The target is a protein from the legume tribe Phaseoleae that contains a reverse transcriptase RNase H-like domain, and the sequence here may be just one domain of it. The site combines helices bearing hydrophobic and charged side chains with a neighbouring strand and loops. The binder is a 113-residue nanobody. All structures and binding effects are computed, and none is measured.

Target sequence: MAMKNNLSERLTSAPVLVIPEVGRPFDVFCDASHQGLGCVLMQEKRVVAYASRQLKVHERNYPTHDLELAAVVFALKIWRHYLYGARFQVFSDHKSLKYLFDQKELNMRQRRWMEFLKDYDFQLMYHPGKANVVADALSRK

Starting nanobody: EVQLVESGGGVVQPGGSLRLSCVASRITFSDTGMAWYRQTPGNQRDWLATILSGGLKMYADSVKGRFTVSRDNAKNTVYLQMNSLRPEDTALYYCRDMRGGYWGQGTLVTVSS

Co-folded model of the target and the binder:
Amino acid sequence: MAMKNNLSERLTSAPVLVIPEVGRPFDVFCDASHQGLGCVLMQEKRVVAYASRQLKVHERNYPTHDLELAAVVFALKIWRHYLYGARFQVFSDHKSLKYLFDQKELNMRQRRWMEFLKDYDFQLMYHPGKANVVADALSRK
Amino acid sequence: EVQLVESGGGVVQPGGSLRLSCVASRITFSDTGMAWYRQTPGNQRDWLATILSGGLKMYADSVKGRFTVSRDNAKNTVYLQMNSLRPEDTALYYCRDMRGGYWGQGTLVTVSS
Repeated sequence: MAMKNNLSERLTSAPVLVIPEVGRPFDVFCDASHQGLGCVLMQEKRVVAYASRQLKVHERNYPTHDLELAAVVFALKIWRHYLYGARFQVFSDHKSLKYLFDQKELNMRQRRWMEFLKDYDFQLMYHPGKANVVADALSRK
Repeated sequence: EVQLVESGGGVVQPGGSLRLSCVASRITFSDTGMAWYRQTPGNQRDWLATILSGGLKMYADSVKGRFTVSRDNAKNTVYLQMNSLRPEDTALYYCRDMRGGYWGQGTLVTVSS
């Protein structure tokens, strides 16, 4: 179900559910599936916005760790206006960035993601799947 | 509590060299990428170099060939070797734990004649 075409659903480009307070930290929850990417933007334990999209054809062949990273990059791009220049936390129920940081070599895709992520001031938080239930559900749409 | 402490900054003439160190405590150092940034007054921090836990190094174009990042996991330390220093390299230099997002307090480098 496309979020952009249904006013009863959350819109990623529309005014948010709660007007976020500038200067207060955000939390970003991300998850991925073989169907899509799902993300939740929160501030002070309240949902500010939801985002999701289906995987592109070439993304369906990505390893699980790359799909998880793609979800993070997707969230940062969509919510750049809230997150760029701010300090925030990113939660994932997988250790995807630890995997990336352990690599001796990166493919071109992973290198571009590292170059993108360097511009954001975030803390990576490992979160068990229970805490990411909404992001996981969004990733399966 | 996590602590990152930079050292090795100072005053140097153009063309000179400095080696910066950043000692990390209370993190699993071998699990994280470490990065160096610098900041001049009134500007955002500029990324300079990253070294992944597996040893892969990445550099900004502005410092490639002049700066070298390295790490010693036994000492929980990341280094930045800076050669052929220029006045525009004058800045406050920070290390960063990429996984945890922690920053040091910075070490000042001044390049002037």

Numbering is sequential along each chain, not by an antibody scheme, and every mutation is in the binder. At the start, CDR2 lies against target Phe101 and Leu106, CDR3 runs along the target segment from Tyr120 to Leu124, and framework Tyr37 and Trp47 meet target Lys118. Each mutant is made from the best design so far and compared with it.

## Gly54→Asp + Arg99→Lys

Gly54 in CDR2 grazes target residues Phe101 to Lys104. Arg99 in CDR3 packs against target Phe101 and shares a backbone hydrogen bond with target Leu124. The short version: likely much worse binding. No reliable pose emerges. Lysine keeps the positive charge, and aspartate may crowd a close approach, but the two effects cannot be separated.

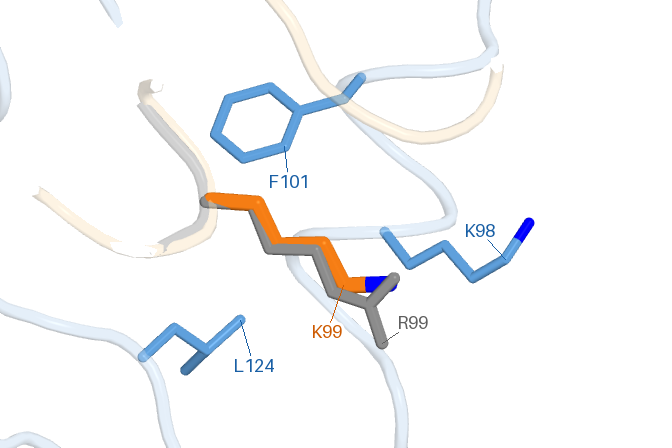
Arg99→Lys laid onto the earlier pose near target Lys98, Phe101 and Leu124, with the old side chain gray, the new one orange and target residues blue. Dashes in these pictures mark polar contacts in a single prediction; the text counts only contacts that most of the models share.

## Arg99→Asn + Tyr102→Leu

Arg99 lies between target Phe101 and Leu124, while Tyr102, also in CDR3, only brushes target Arg87 and Gln123. Predicted affinity decreases sharply. The binder cannot be placed with confidence, so no new contacts are available to explain the loss.

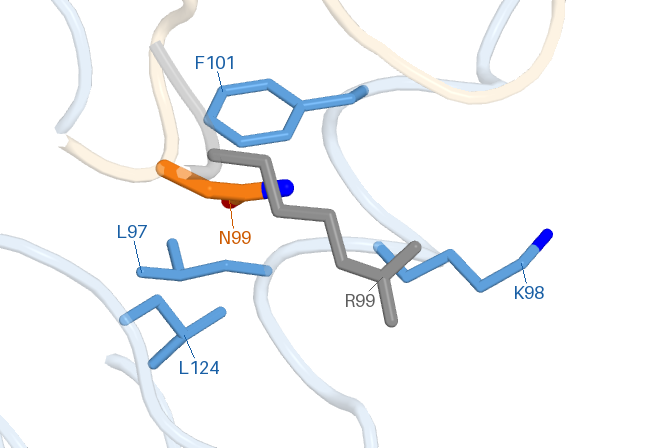
Arg99→Asn on the earlier pose, near target Lys98, Phe101 and Leu124.

## Gly33→Ser + Tyr102→Asn

Gly33 in CDR1 just reaches target Phe101, and Tyr102 skims target Arg87 and Gln123. The modelled association seems to deteriorate greatly, and the pose becomes uncertain. A small polar group offers little to a phenyl ring, and the tyrosine may support its own loop.

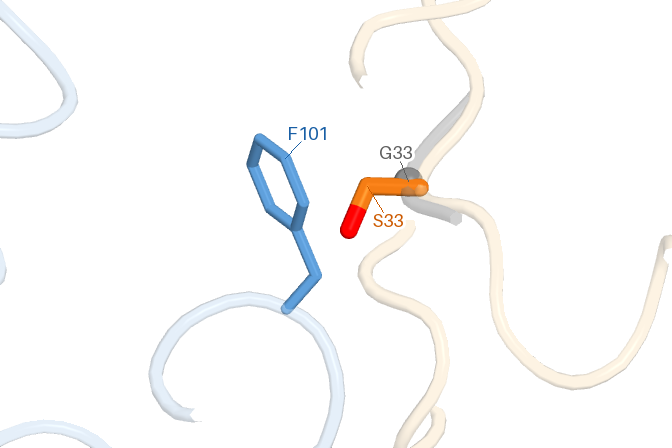
Gly33→Ser on the earlier pose, beside target Phe101.

## Asp31→Glu + Gly100→Ala

Asp31 in CDR1 packs and forms a salt bridge with target Lys98, close to the like charge of target Asp102. Gly100 in CDR3 lightly touches target Arg87 and Gln123. This mutant is expected to keep about the same affinity. The pose shifts, however: Glu31 now grazes target Arg87 and Asp121, and Ala100 has no steady partner. The tie therefore says little about how either residue suits the original pose, and the starting design is retained.

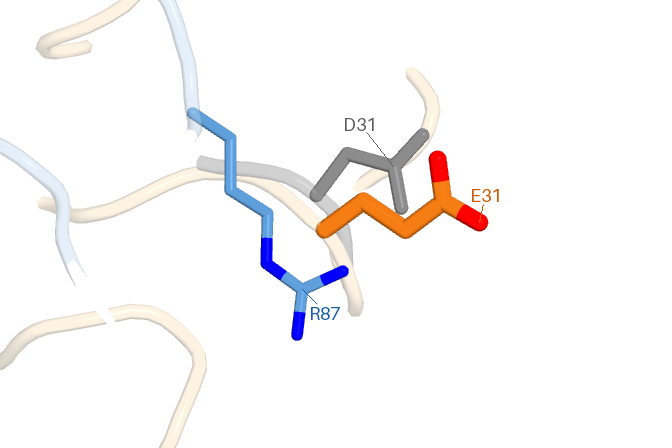
Asp31→Glu near target Arg87, with the old binder laid onto the new pose.

## Gly54→Gln + Gly101→Trp

Gly54 sits lightly against target Phe101 to Lys104, and the backbone of Gly101 in CDR3 hydrogen-bonds to target Arg87. Binding probably deteriorates severely, with no dependable pose in the prediction. Glycine permits close approaches and unusual backbone angles, which either replacement could prevent.

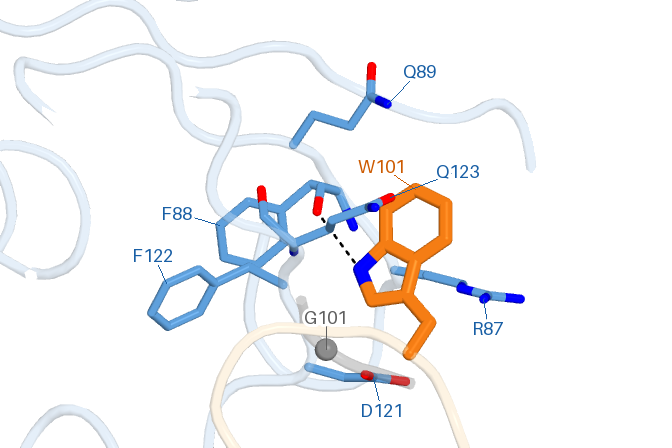
Gly101→Trp among target Arg87, Asp121, Phe122 and Gln123.

## Arg99→Tyr + Gly100→Leu

Arg99 joins CDR3 to the backbone of target Leu124, and Gly100 has glancing contact with target Arg87 and Gln123. In short, binding is likely much worse. The placement is unresolved. Adjacent bulky residues may keep the loop from lying along the target strand.

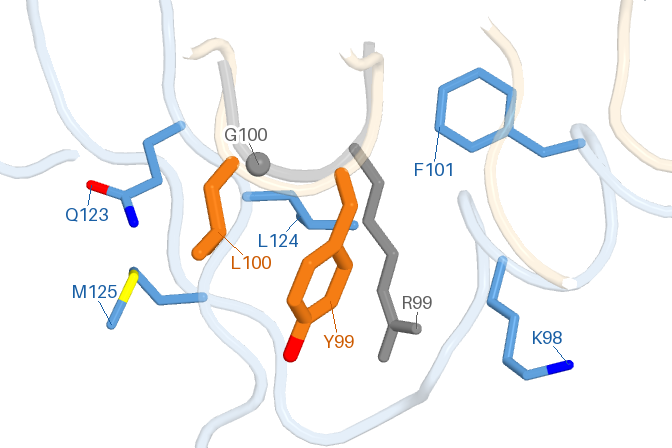
Arg99→Tyr + Gly100→Leu on the earlier pose, near target Phe101, Gln123 and Leu124.

## Gly101→Ala + Tyr102→Arg

Gly101 hydrogen-bonds through its backbone to target Arg87, which Tyr102 also brushes. Computed affinity decreases, and the pose is unreliable. Even a methyl group may strain the loop at 101, or the new arginine may repel target Arg87.

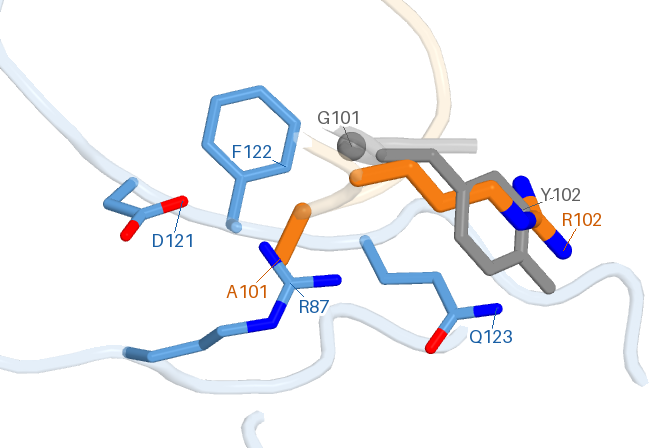
Gly101→Ala + Tyr102→Arg on the earlier pose, near target Arg87, Asp121 and Gln123.

## Thr32→Val + Gly101→Asp

Thr32 in CDR1 makes marginal contact with target Phe101, and Gly101 holds target Arg87 through its backbone. The predicted association seems far weaker, with no settled pose. Aspartate could in principle pair with that arginine, but the result suggests that backbone shape matters more here than charge.

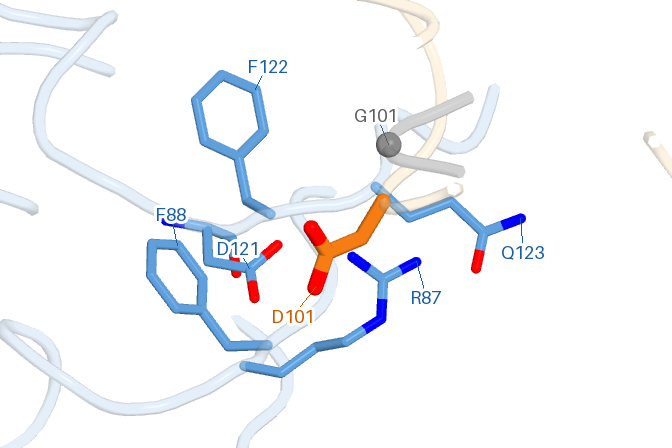
Gly101→Asp on the earlier pose, near target Arg87, Asp121 and Gln123.

## Gly33→Asp + Gly101→His

Gly33 borders target Phe101, and Gly101 is bonded to target Arg87. The mutant is predicted to lose much of its affinity, and it finds no convincing placement. A carboxylate is a poor partner for a phenyl ring. Tryptophan, alanine, aspartate and histidine at 101 all accompany losses, which points to a need for glycine, though each comes with a second mutation.

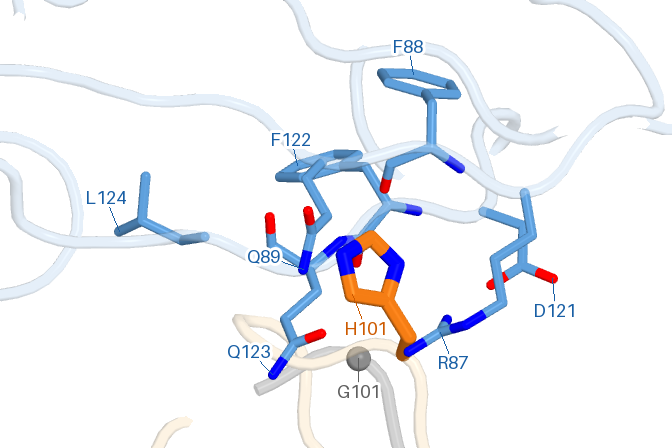
Gly101→His on the earlier pose, near target Arg87, Phe122 and Gln123.

## Ser53→Met + Arg96→Tyr

Ser53 in CDR2 hydrogen-bonds to target Asp102 and the backbone of target Phe101. Arg96 in CDR3 bonds to the backbone of target Tyr120 and forms a salt bridge with target Asp121. Binding probably deteriorates in the model, and the pose is uncertain. Losing the serine hydroxyl and the arginine charge plausibly weakens polar anchors on both loops.

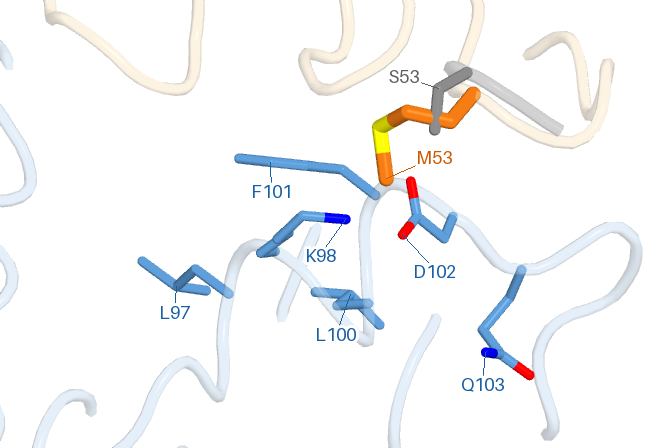
Ser53→Met on the earlier pose, near target Lys98, Phe101 and Asp102.

## Arg99→Leu + Gly100→Leu

Arg99 contacts target Phe101 and Leu124, and Gly100 passes close to target Gln123. The short version is again a large predicted loss of binding, without a trustworthy pose. Leu100 is shared with an earlier weakened mutant, so bulk beside the strand is a reasonable suspect.

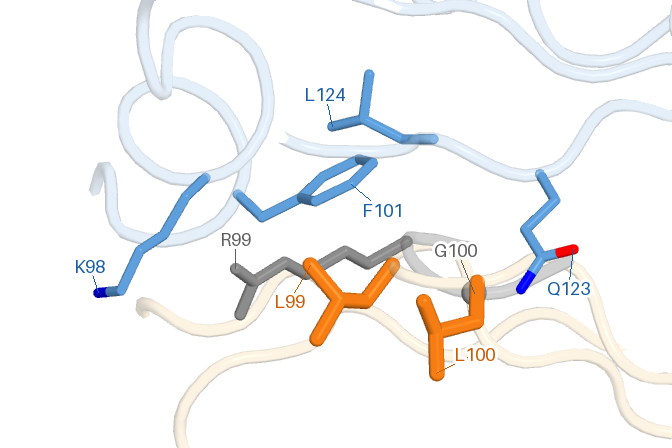
Arg99→Leu + Gly100→Leu on the earlier pose, near target Phe101, Gln123 and Leu124.

## Arg96→Ser + Tyr102→Leu

Arg96 engages target Tyr120 and Asp121, while Tyr102 sits at the rim by target Arg87 and Gln123. Expected affinity decreases steeply, and no clear pose remains. Serine probably cannot span the distance that arginine does. Every replacement of Tyr102 also accompanies a loss, which its faint contacts do not explain.

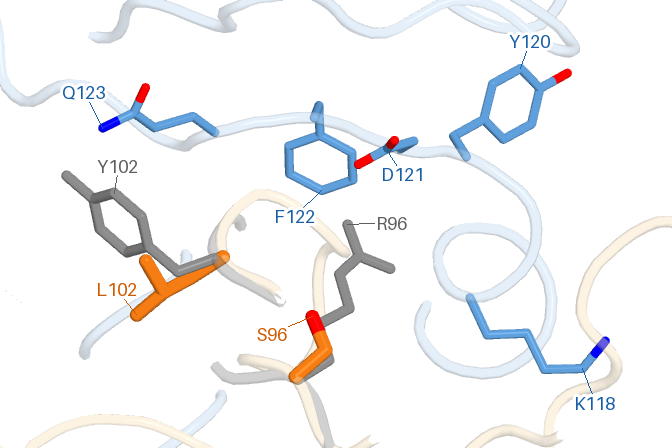
Arg96→Ser + Tyr102→Leu on the earlier pose, near target Tyr120, Asp121 and Gln123.

## Met58→Gln + Met98→Tyr

Met58 in CDR2 packs against target Arg111 and Met114, and Met98 in CDR3 against target Phe101. The computed association seems to deteriorate markedly, leaving the pose in doubt. Methionine is flexible and nonpolar, so a polar amide or a rigid ring may fit these surfaces less well.

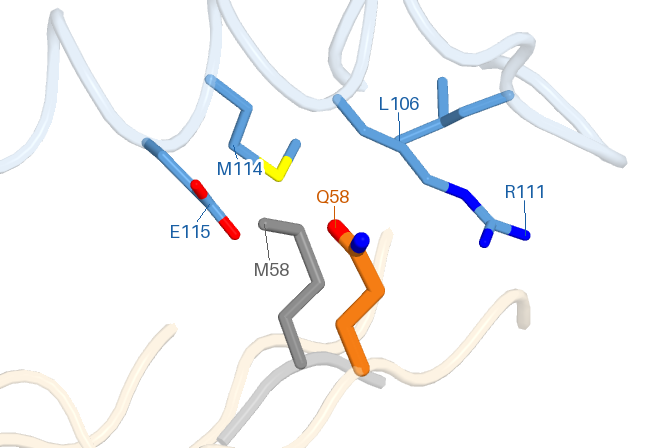
Met58→Gln beside target Leu106, Arg111, Met114 and Glu115.

## Leu52→Phe + Leu56→Phe

Both leucines are in CDR2 and pack against target Leu106, and Leu52 also meets target Phe101. This mutant is predicted to gain a great deal of affinity, and it becomes the best design so far.

Phe52 covers target Leu100, Phe101, Leu106 and Met114. Phe56 packs against target Glu105, Leu106 and Arg111, and its backbone hydrogen-bonds to the backbone of target Gln103 and Lys104. Elsewhere, Arg99 gains packing with target Tyr126. The larger rings probably cover the hydrophobic patch more fully and seat CDR2 against the target loop, though their shares of the gain are unknown.

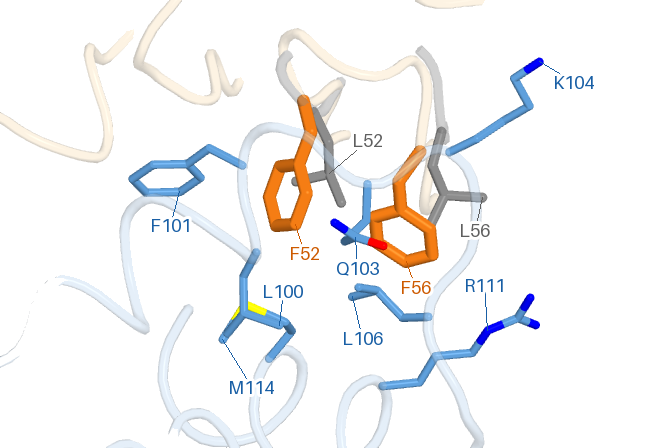
Leu52→Phe + Leu56→Phe among target Leu100, Phe101, Lys104, Leu106, Arg111 and Met114.

## Asp31→Phe + Phe56→Thr

Asp31 forms the salt bridge with target Lys98, and Phe56 lies along the target loop from Gln103 to Leu106 and against target Arg111. Binding probably deteriorates greatly, and the model gives no firm pose. Removing a charge pair and a broad packing surface together could account for this, so Phe52 and Phe56 both carry forward.

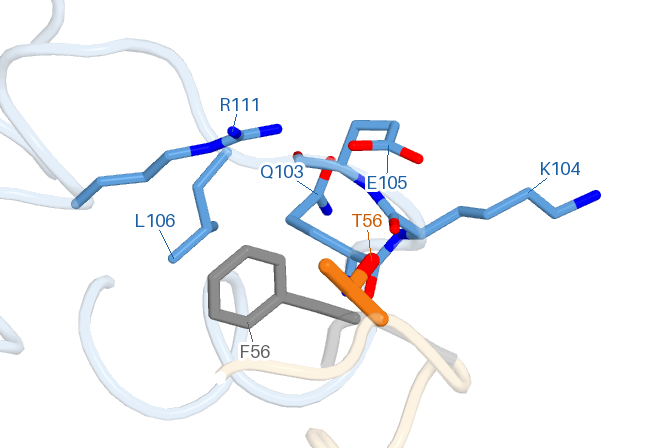
Phe56→Thr on the earlier pose, near target Lys104, Glu105, Leu106 and Arg111.

## Gly33→Phe + Arg99→Ala

Gly33 scarcely touches target Phe101. Arg99 packs against target Phe101 and Tyr126 and bonds to the backbone of target Leu124. In brief, binding is likely better, and both mutations join the best design so far.

Phe33 packs against target Phe101 and Met114, while Met98 loses its contact with that phenylalanine. Ala99 keeps the backbone bond and packs against target Phe101 and Leu124. Ser53 now hydrogen-bonds to target Asp102, as it does in the starting design, and the Gly100 backbone bonds to target Gln123.

Position 33 evidently has room for a ring, so the earlier serine and aspartate may have been too polar. Arginine is dispensable at 99 in this setting, and the earlier losses involving that position may reflect the partner mutations or a poorer fit of larger replacements.

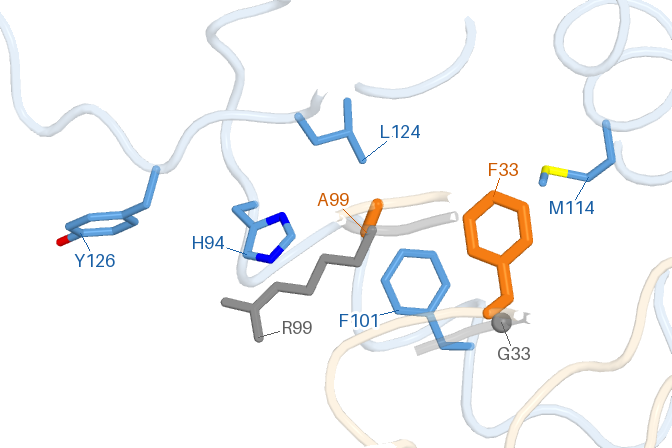
Gly33→Phe + Arg99→Ala near target Phe101, Met114, Leu124 and Tyr126.

## Thr50→Tyr + Phe52→Gly

Thr50 in CDR2 has no steady target contact, whereas Phe52 packs against target Leu100, Phe101, Leu106 and Met114. Predicted affinity increases, making this the best design so far.

Tyr50 packs against target Met114 and Lys118 and hydrogen-bonds to the backbone of both. Gly52 only grazes target Phe101, but Phe56 now packs against that ring, and Met58 takes over from Phe56 at target Arg111. Arg96 loses its salt bridge with target Asp121, and Ala99 its packing on target Phe101. With Phe33 present, the ring at 52 may be redundant, and removing it may make room for the tyrosine. Neither mutation is tested alone.

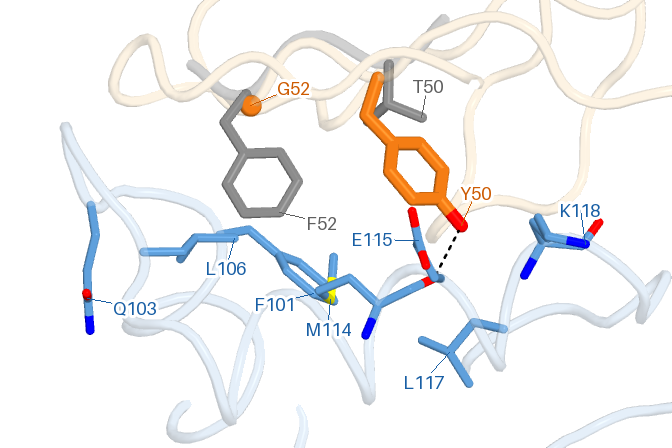
Thr50→Tyr + Phe52→Gly near target Phe101, Leu106, Met114 and Lys118.

## Met58→Asn + Gly100→Val

Met58 packs against target Arg111, Met114 and Glu115, and the Gly100 backbone hydrogen-bonds to target Gln123. The modelled association seems to deteriorate greatly.

Asn58 hydrogen-bonds to target Glu115 but loses the packing, and Val100 merely brushes target Phe122 to Leu124. Tyr50 loses its bonds to the target backbone and its packing on target Lys118. Met98 now packs against that lysine and Ala99 against target Phe101, apparently without making up the loss. A shorter polar residue on the helix and a branched one beside the strand may together unseat the interface.

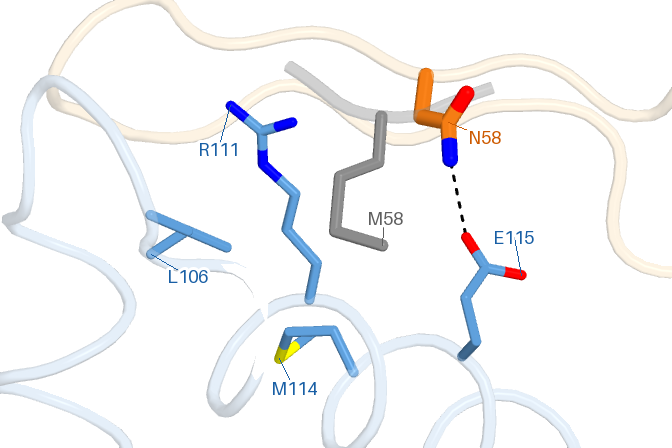
Met58→Asn beside target Leu106, Arg111, Met114 and Glu115.

## What the target wants

The best design overall carries Gly33→Phe + Thr50→Tyr + Leu52→Gly + Leu56→Phe + Arg99→Ala. It is predicted to bind far better than the start, with a confidently modelled interface.

Final nanobody: EVQLVESGGGVVQPGGSLRLSCVASRITFSDTFMAWYRQTPGNQRDWLAYIGSGGFKMYADSVKGRFTVSRDNAKNTVYLQMNSLRPEDTALYYCRDMAGGYWGQGTLVTVSS

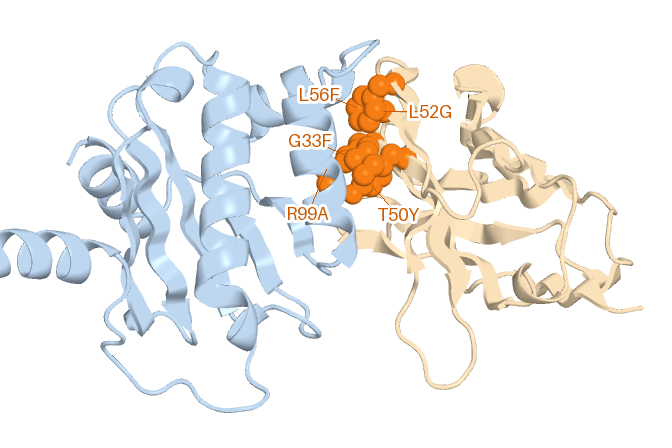
The whole final complex, with the target pale blue, the binder pale orange and side chains that differ from the start as orange spheres.

The predictions favor aromatic cover for target Phe101, Leu106 and Met114, supplied by binder Phe33, Phe56 and Tyr50. The tyrosine also bonds to the backbone of the target helix, and flexible, nonpolar Met58 packs alongside. With these rings present, position 52 can be glycine.

Along the target strand, the predictions favor small residues with an accessible backbone. Binder Ala99, Gly100 and Gly101 bond to target Leu124, Gln123 and Arg87, respectively. Arg96 reaches the backbone of target Tyr120 and Phe122, and Met98 packs against the latter.

Polar contacts surround this core. Binder Asp31 pairs with target Lys98, Ser53 and Gly54 bond to the backbone of target Phe101, and Ser53 also bonds to target Asp102. In the framework, Tyr37 and Trp47 hold target Lys118, Trp103 meets target Asp121, and Gln44 meets target Tyr84.

The predictions argue against bulk at binder position 100, replacing Gly54 or Gly101, small polar residues at 33 or 56, amides at 58, and giving up Ser53, Arg96 or Tyr102. Because every mutant changes two positions, each of these preferences is an inference from pairs.